Biochemist: The target is a TerB family tellurite resistance protein from Cyanophyceae.

Target sequence: MNTYKTLLAFVLALNDLDTPLTQAEKNILGEIGDQLDAQPLAWESYTQPHLLKMITANPRLDQLYKTYQSQLNNTGDIPLELLPTPAEIQQLSNTSNFWAMKGFPPKSPPTGYDQQINNVVIVTSRSKQPETAVKKLPWEKIKHFLNNQSN

Starting binder: MPAKELSEEDKAYARQDVRYFAKEMKDLAEEDPEFAKERIRRYLRASVPVFEKNGIDLKDLDELYRFYKSLQ

Co-folded model of the target and the binder:
Amino acid sequence: MNTYKTLLAFVLALNDLDTPLTQAEKNILGEIGDQLDAQPLAWESYTQPHLLKMITANPRLDQLYKTYQSQLNNTGDIPLELLPTPAEIQQLSNTSNFWAMKGFPPKSPPTGYDQQINNVVIVTSRSKQPETAVKKLPWEKIKHFLNNQSN
Amino acid sequence: MPAKELSEEDKAYARQDVRYFAKEMKDLAEEDPEFAKERIRRYLRASVPVFEKNGIDLKDLDELYRFYKSLQ
């Protein structure tokens, strides 16, 4: 599964999670957000295995994640307009003095999916309660789209 | 399946990104040293394990760490 589908499955699972994350889980998620921000090229070598380890250690989150992973693996690309907009993501960050890093130019242009989904994870990972913060974003259109793909 | 290692091209890019980031943080520190310090802390926390995992020379990160310490 490509980078954005793994992260999208995770944020959808987190959106559906009805129990709070532990402090240990919040710390790991903060590290993942920092890695996505600072070292995006390290996704396959470091960040993805780290994220999946956190997910599999939480049975409720793992069950939700695997459901969305299956749905996303059985569909093509998600229409970009279904993702939270940059303005919506930025509004979520306004209370934390979040600054976007000006970095070395990317080797290839980031896709809209990578930019928006990475930014969701980065911003929510810096919240005191990431599992609550993610719910402030509009996910119903994506969920509806995924349900319709099976027919 | 084992985690994919970074290519030599990607390793070179990561090393150059450290130099760019350090320059940006020196500029930021003139305006907001506490925010620059927090940005550098996060960058180092994310980058050191990645460089170690992939066998990338830590020299530029060590230089960034010295700058970080100079900000108190």

Structural biologist: All structures and binding effects here are computational predictions, with no experimental measurements behind them.

Biochemist: What do the binder substitutions Y20->K and Y43->R do?

Structural biologist: They are predicted to destabilize the complex severely, so the starting design remains the current lead. Y20 lies against target F104, and Y43 against target A38. The variant cannot be placed reliably, but swapping rings for flexible cations plausibly sacrifices nonpolar contact.

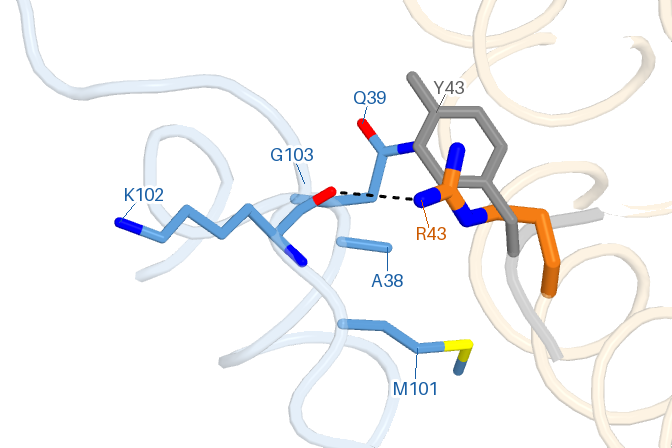
Y43->R near target A38, Q39 and M101, with the old side chain gray, the new one orange and target residues blue. Only one of the repeated predictions is pictured each time, with dashes for its possible hydrogen bonds; a bond that most other predictions lack is treated as absent in the text.

Biochemist: How about K4->N with F21->I?

Structural biologist: Predicted binding is essentially unchanged, and neither is kept. In the binder's opening loop, K4 contacts target E44 and makes a backbone hydrogen bond to S45, whereas asparagine only grazes target S45 and P49. In helix 1, F21 has no consistent partner, and isoleucine merely brushes target K102 and G103.

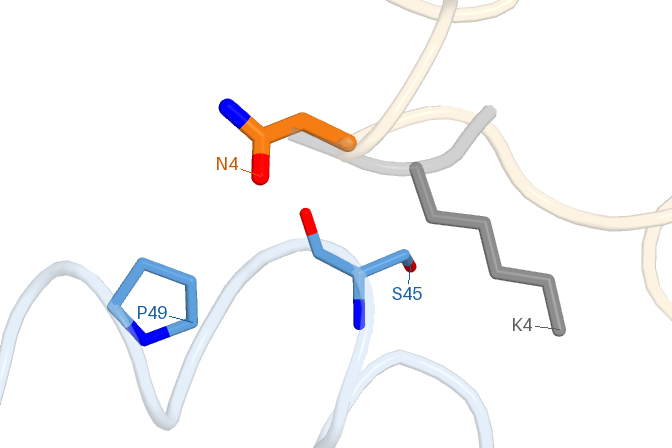
K4->N near target S45 and P49, with the old binder overlaid on the new pose.

Biochemist: The next round pairs E9->D with R42->P.

Structural biologist: That is predicted to diminish binding, so the current lead stays. The shorter D9 no longer reaches target K107. Proline gives up R42's salt bridge to target D34 and contact with R126, and may distort helix 2. Binder L6 and D10 also leave target L41, and Y13 leaves F104.

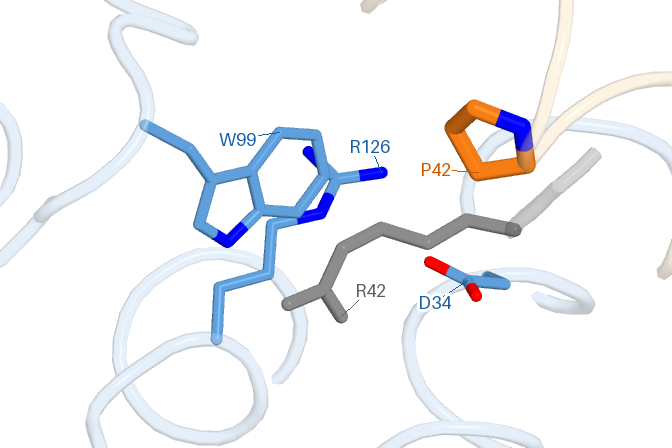
R42->P with target D34, W99 and R126.

Biochemist: And A14->M with R39->K?

Structural biologist: This pair is predicted to stabilize the complex and becomes the current lead. A14 hardly reaches target Q39, while the longer, nonpolar methionine settles against target L41. K39 loses arginine's contact with target M101. Target Q39 gains a hydrogen bond from binder Y43 but loses touch with V50. Covering L41 may help, though neither substitution is tested alone.

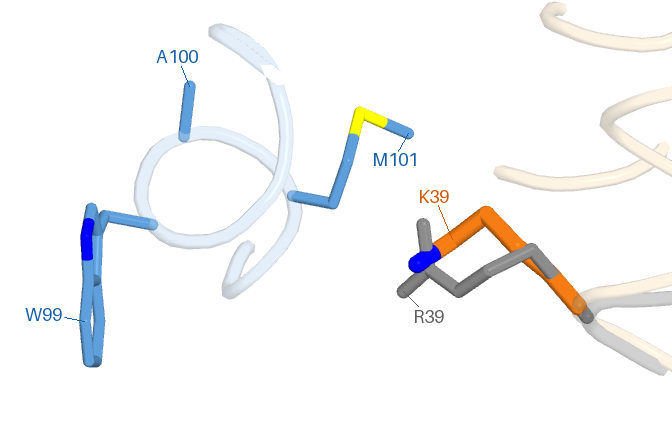
R39->K near target W99, A100 and M101.

Biochemist: What about R42->Y, P49->W and K53->Y, all in helix 2?

Structural biologist: Predicted binding is far weaker, and all are dropped. Y42 moves from target D34 and R126 to W99. W49 only skims target Y46, where proline sat snugly, while Y53 keeps lysine's contact with that ring. Binder D10 and V50 lose target L41 and A42, respectively. The added bulk may fit poorly here.

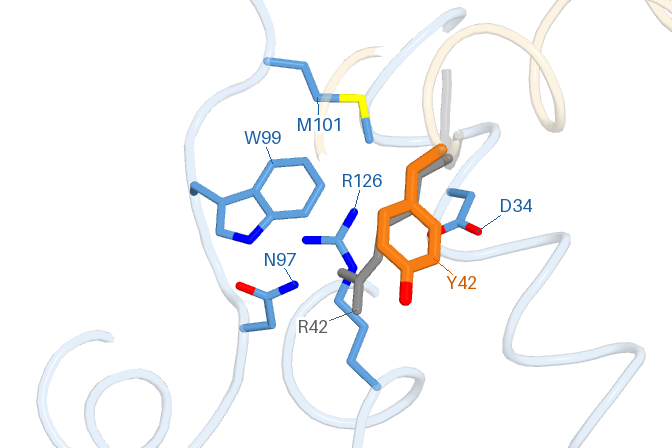
R42->Y with target D34, W99 and R126.

Biochemist: Suppose we combine F35->Y, A46->N and P49->I.

Structural biologist: They are predicted to diminish binding sharply, and the current lead stands. In the lead, F35 meets target N97, A46 sits against D34 and Q35, and P49 against Y46. Asparagine might crowd the space alanine fills, but without a trustworthy pose that is conjecture.

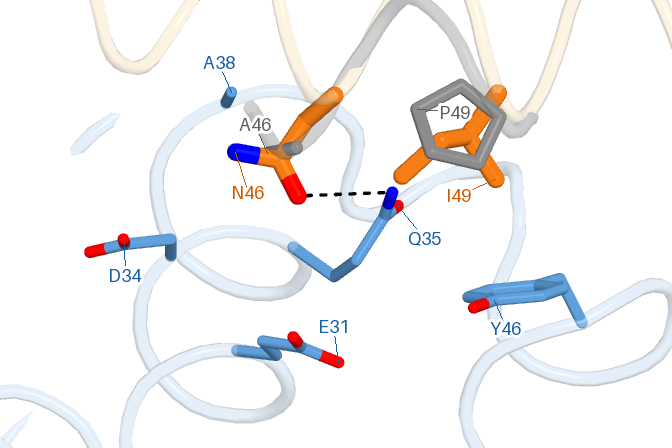
A46->N and P49->I near target D34, Q35 and Y46.

Biochemist: What comes of E9->L and E24->Q?

Structural biologist: Predicted binding holds level, so neither carries forward. L9 lets go of target K107, as does binder Y13, but D17 forms a salt bridge to it. Q24 trades a hydrogen bond to the backbone of target G103 for contact with F104, and binder D10 leaves target L41. Gains and losses may cancel.

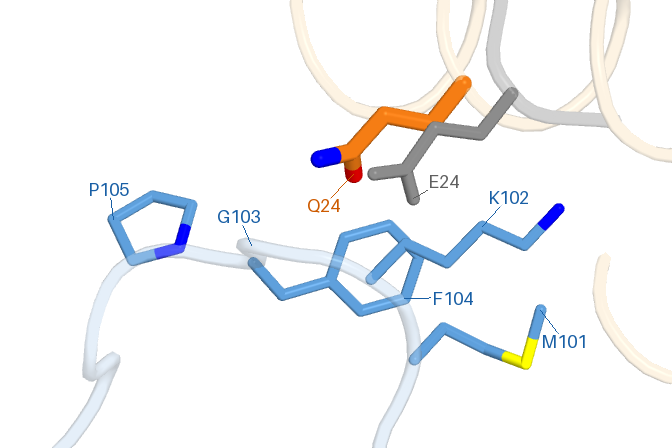
E24->Q beside target G103 and F104.

Biochemist: And Y13->F together with P49->R?

Structural biologist: These are predicted to destabilize the complex and are discarded. Y13 touches target L41, F104, P106 and K107 and hydrogen-bonds to the backbone of P105 and K107. Phenylalanine lacks the hydroxyl and keeps only L41, suggesting that those bonds hold the ring against the target loop. R49 swaps target Y46 for a salt bridge with E31, so the blame may be shared.

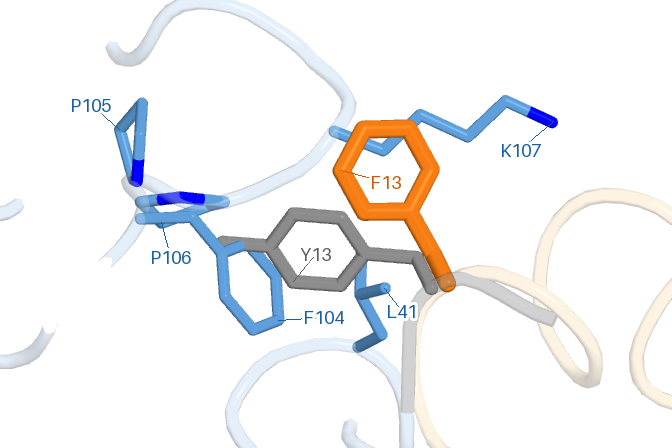
Y13->F with target L41 and F104 through K107.

Biochemist: How do A3->S, M14->T and Y20->R fare?

Structural biologist: Predicted binding is weaker, leaving the current lead in place. Position 3 stays peripheral. The shorter T14 scarcely reaches target L41, and R20 abandons target F104 and brings positive charge near K107. The binder shifts, gaining salt bridges from D17 to target K107 and D32 to target K102, which apparently cannot offset the losses.

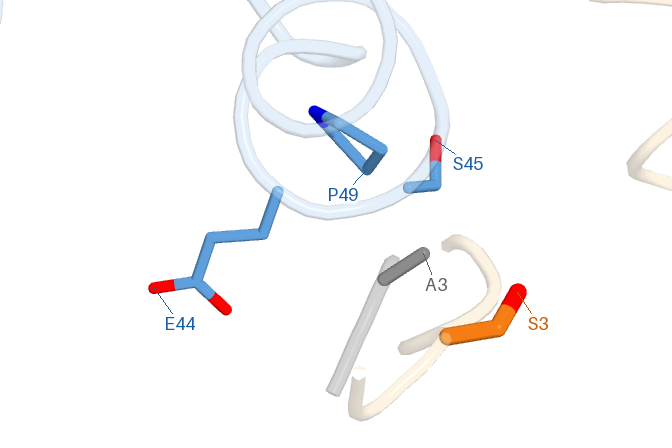
A3->S near target E44, S45 and P49.

Biochemist: What happens with E9->M, D17->S and Y20->E?

Structural biologist: The predicted effect is neutral, and none is kept. M9 loses target K107, both S17 and E20 lose target F104, binder L6 gains target S45, and D10 leaves L41. The contacts don't explain this tolerance, but Y20's ring is evidently dispensable in this combination.

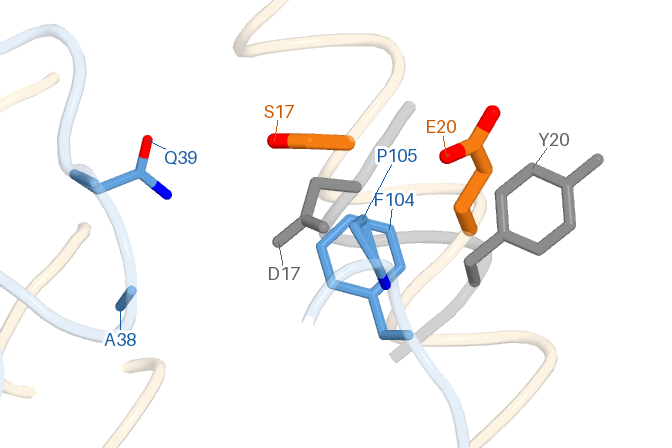
D17->S and Y20->E near target Q39 and F104.

Biochemist: Take D10->F and E24->H.

Structural biologist: They are predicted to destabilize the complex greatly, so the current lead holds. F10 still meets target L41 but cannot make aspartate's salt bridge to K107, and binder M14 loses L41. H24 exchanges the hydrogen bond to target G103 for contact with F104 and P105. Since Q24 loses that bond in a neutral round, position 10 is the likelier cause.

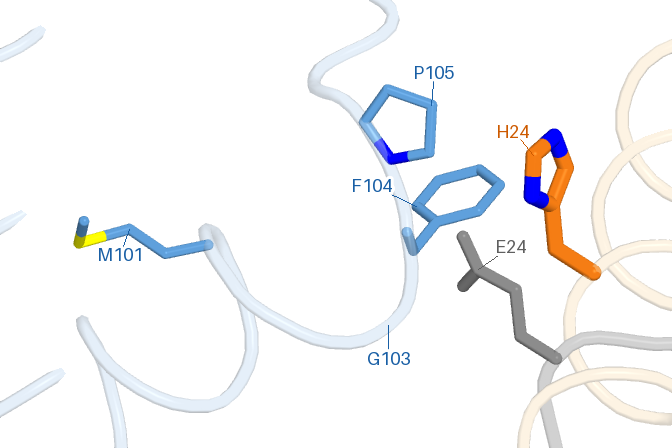
E24->H near target G103, F104 and P105.

Biochemist: What about R42->H with A46->G?

Structural biologist: This is predicted to boost binding greatly and becomes the current lead. R42 puts positive charge beside target R126. Histidine, usually neutral, keeps that contact and hydrogen-bonds to target D34. G46 only lightly touches target D34 and Q35, where alanine rested. Binder R45 gains a hydrogen bond to the backbone of target G30, and M14 reaches Q39. Less repulsion and a closer approach could both contribute.

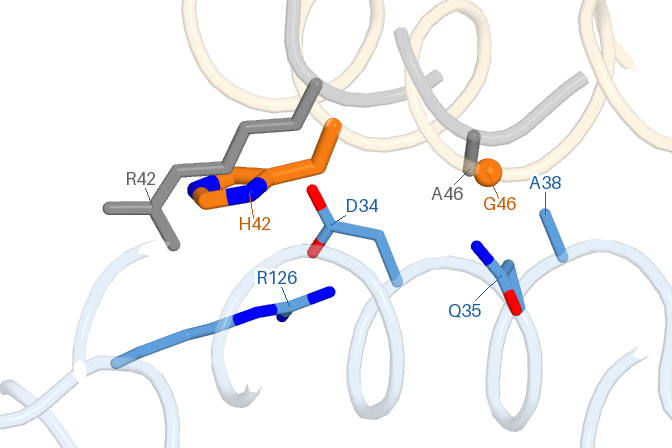
R42->H and A46->G with target D34, Q35, A38 and R126.

Biochemist: Next, D17->S and D60->G.

Structural biologist: Predicted binding stays about the same, so both are left behind. D17 now only brushes target A38 and K107, while serine touches F104. Position 60, in helix 3, has no lasting target contact either way.

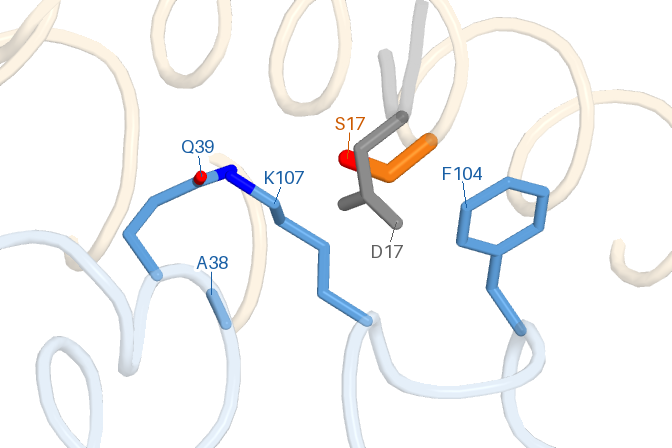
D17->S near target A38, F104 and K107.

Biochemist: And L28->R with H42->D?

Structural biologist: The pair is predicted to diminish binding and is not retained. L28 is off the interface, and arginine just grazes target M101. D42 forms a salt bridge with target R126 but sets its negative charge beside D34, where histidine made a hydrogen bond. Binder R45 loses target G30, and F35 loses N97. With opposite target charges flanking position 42, either charge probably meets some repulsion.

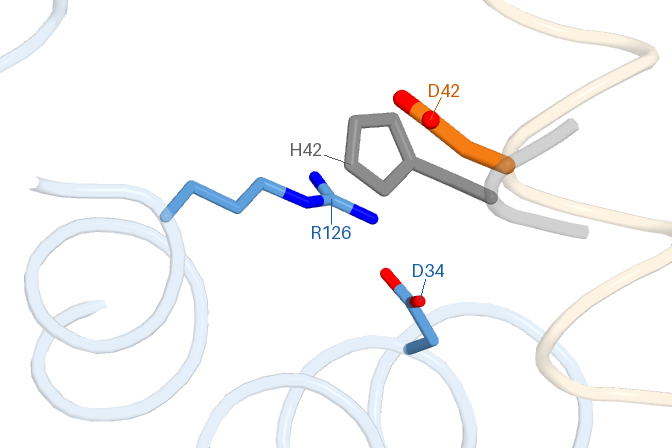
H42->D with target D34 and R126.

Biochemist: What do D17->T, Y20->I and H42->F give?

Structural biologist: Much weaker predicted binding, so the current lead is unchanged. No dependable pose emerges. Phenylalanine cannot supply H42's hydrogen bond to target D34. Threonine and isoleucine, both beta-branched, may also strain helix 1 near target F104, where Y20 rests.

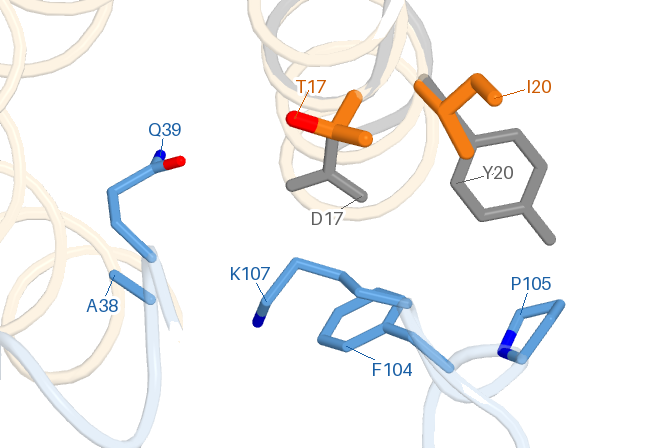
Y20->I and D17->T near target F104 and K107, with the variant overlaid on the earlier design's pose.

Biochemist: How about D17->E, R45->H and V50->I?

Structural biologist: Together they are predicted to stabilize the complex, making this the current lead. The longer E17 reaches target M101 and F104. H45 gives up target G30 and replaces a salt bridge to D34 with a hydrogen bond, still touching E31. I50 keeps target A42 and Y46 and adds Q35 and Q39. Binder Y20 gains target M101, while E24 and M25 gain W99. Broader coverage may explain the gain, though no single substitution can claim it.

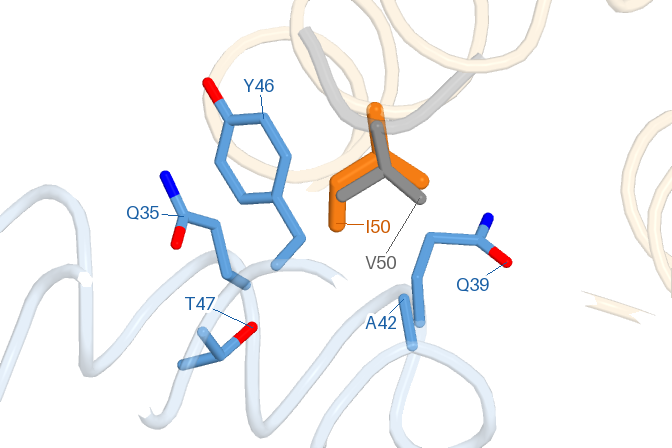
V50->I with target Q35, Q39, A42 and Y46.

Biochemist: Which design is best overall?

Structural biologist: That one, with far stronger predicted binding than the start and a confidently modelled interface. It carries A14->M, D17->E, R39->K, R42->H, R45->H, A46->G and V50->I.

Final binder: MPAKELSEEDKAYMRQEVRYFAKEMKDLAEEDPEFAKEKIRHYLHGSVPIFEKNGIDLKDLDELYRFYKSLQ

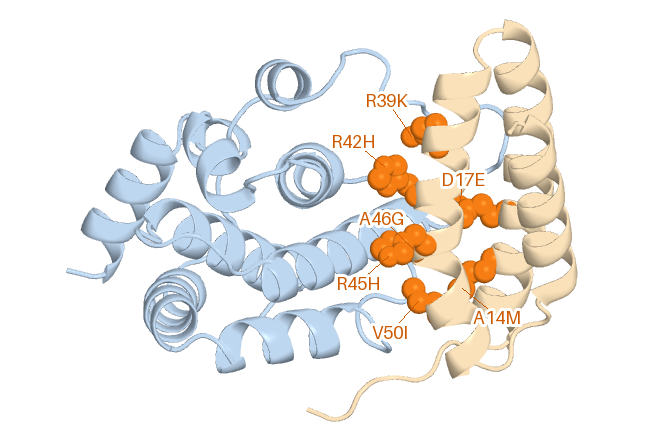
The whole final complex, with the target pale blue, the binder pale orange and side chains that differ from the start as orange spheres.

Biochemist: So what does this target want from a binder?

Structural biologist: On binder helix 1, the predictions favor an acid at 10 for target K107, a tyrosine at 13 to hydrogen-bond with the target's loop backbone, and a long nonpolar side chain at 14 for target L41. E17 and Y20 cover target M101 and F104, although both positions tolerate some change, and F21, E24 and M25 meet target W99.

On helix 2, they favor a compact, neutral hydrogen-bonding residue at 42 between target D34 and R126, another hydrogen-bond donor at 45, a minimal side chain at 46, and a branched nonpolar one at 50 for target Q39, A42 and Y46.

They disfavor proline, aspartate or larger aromatic rings at 42, cations at 20, replacing P49, and removing D10's charge or Y13's hydroxyl. These preferences are inferences, because every substitution comes with at least one other.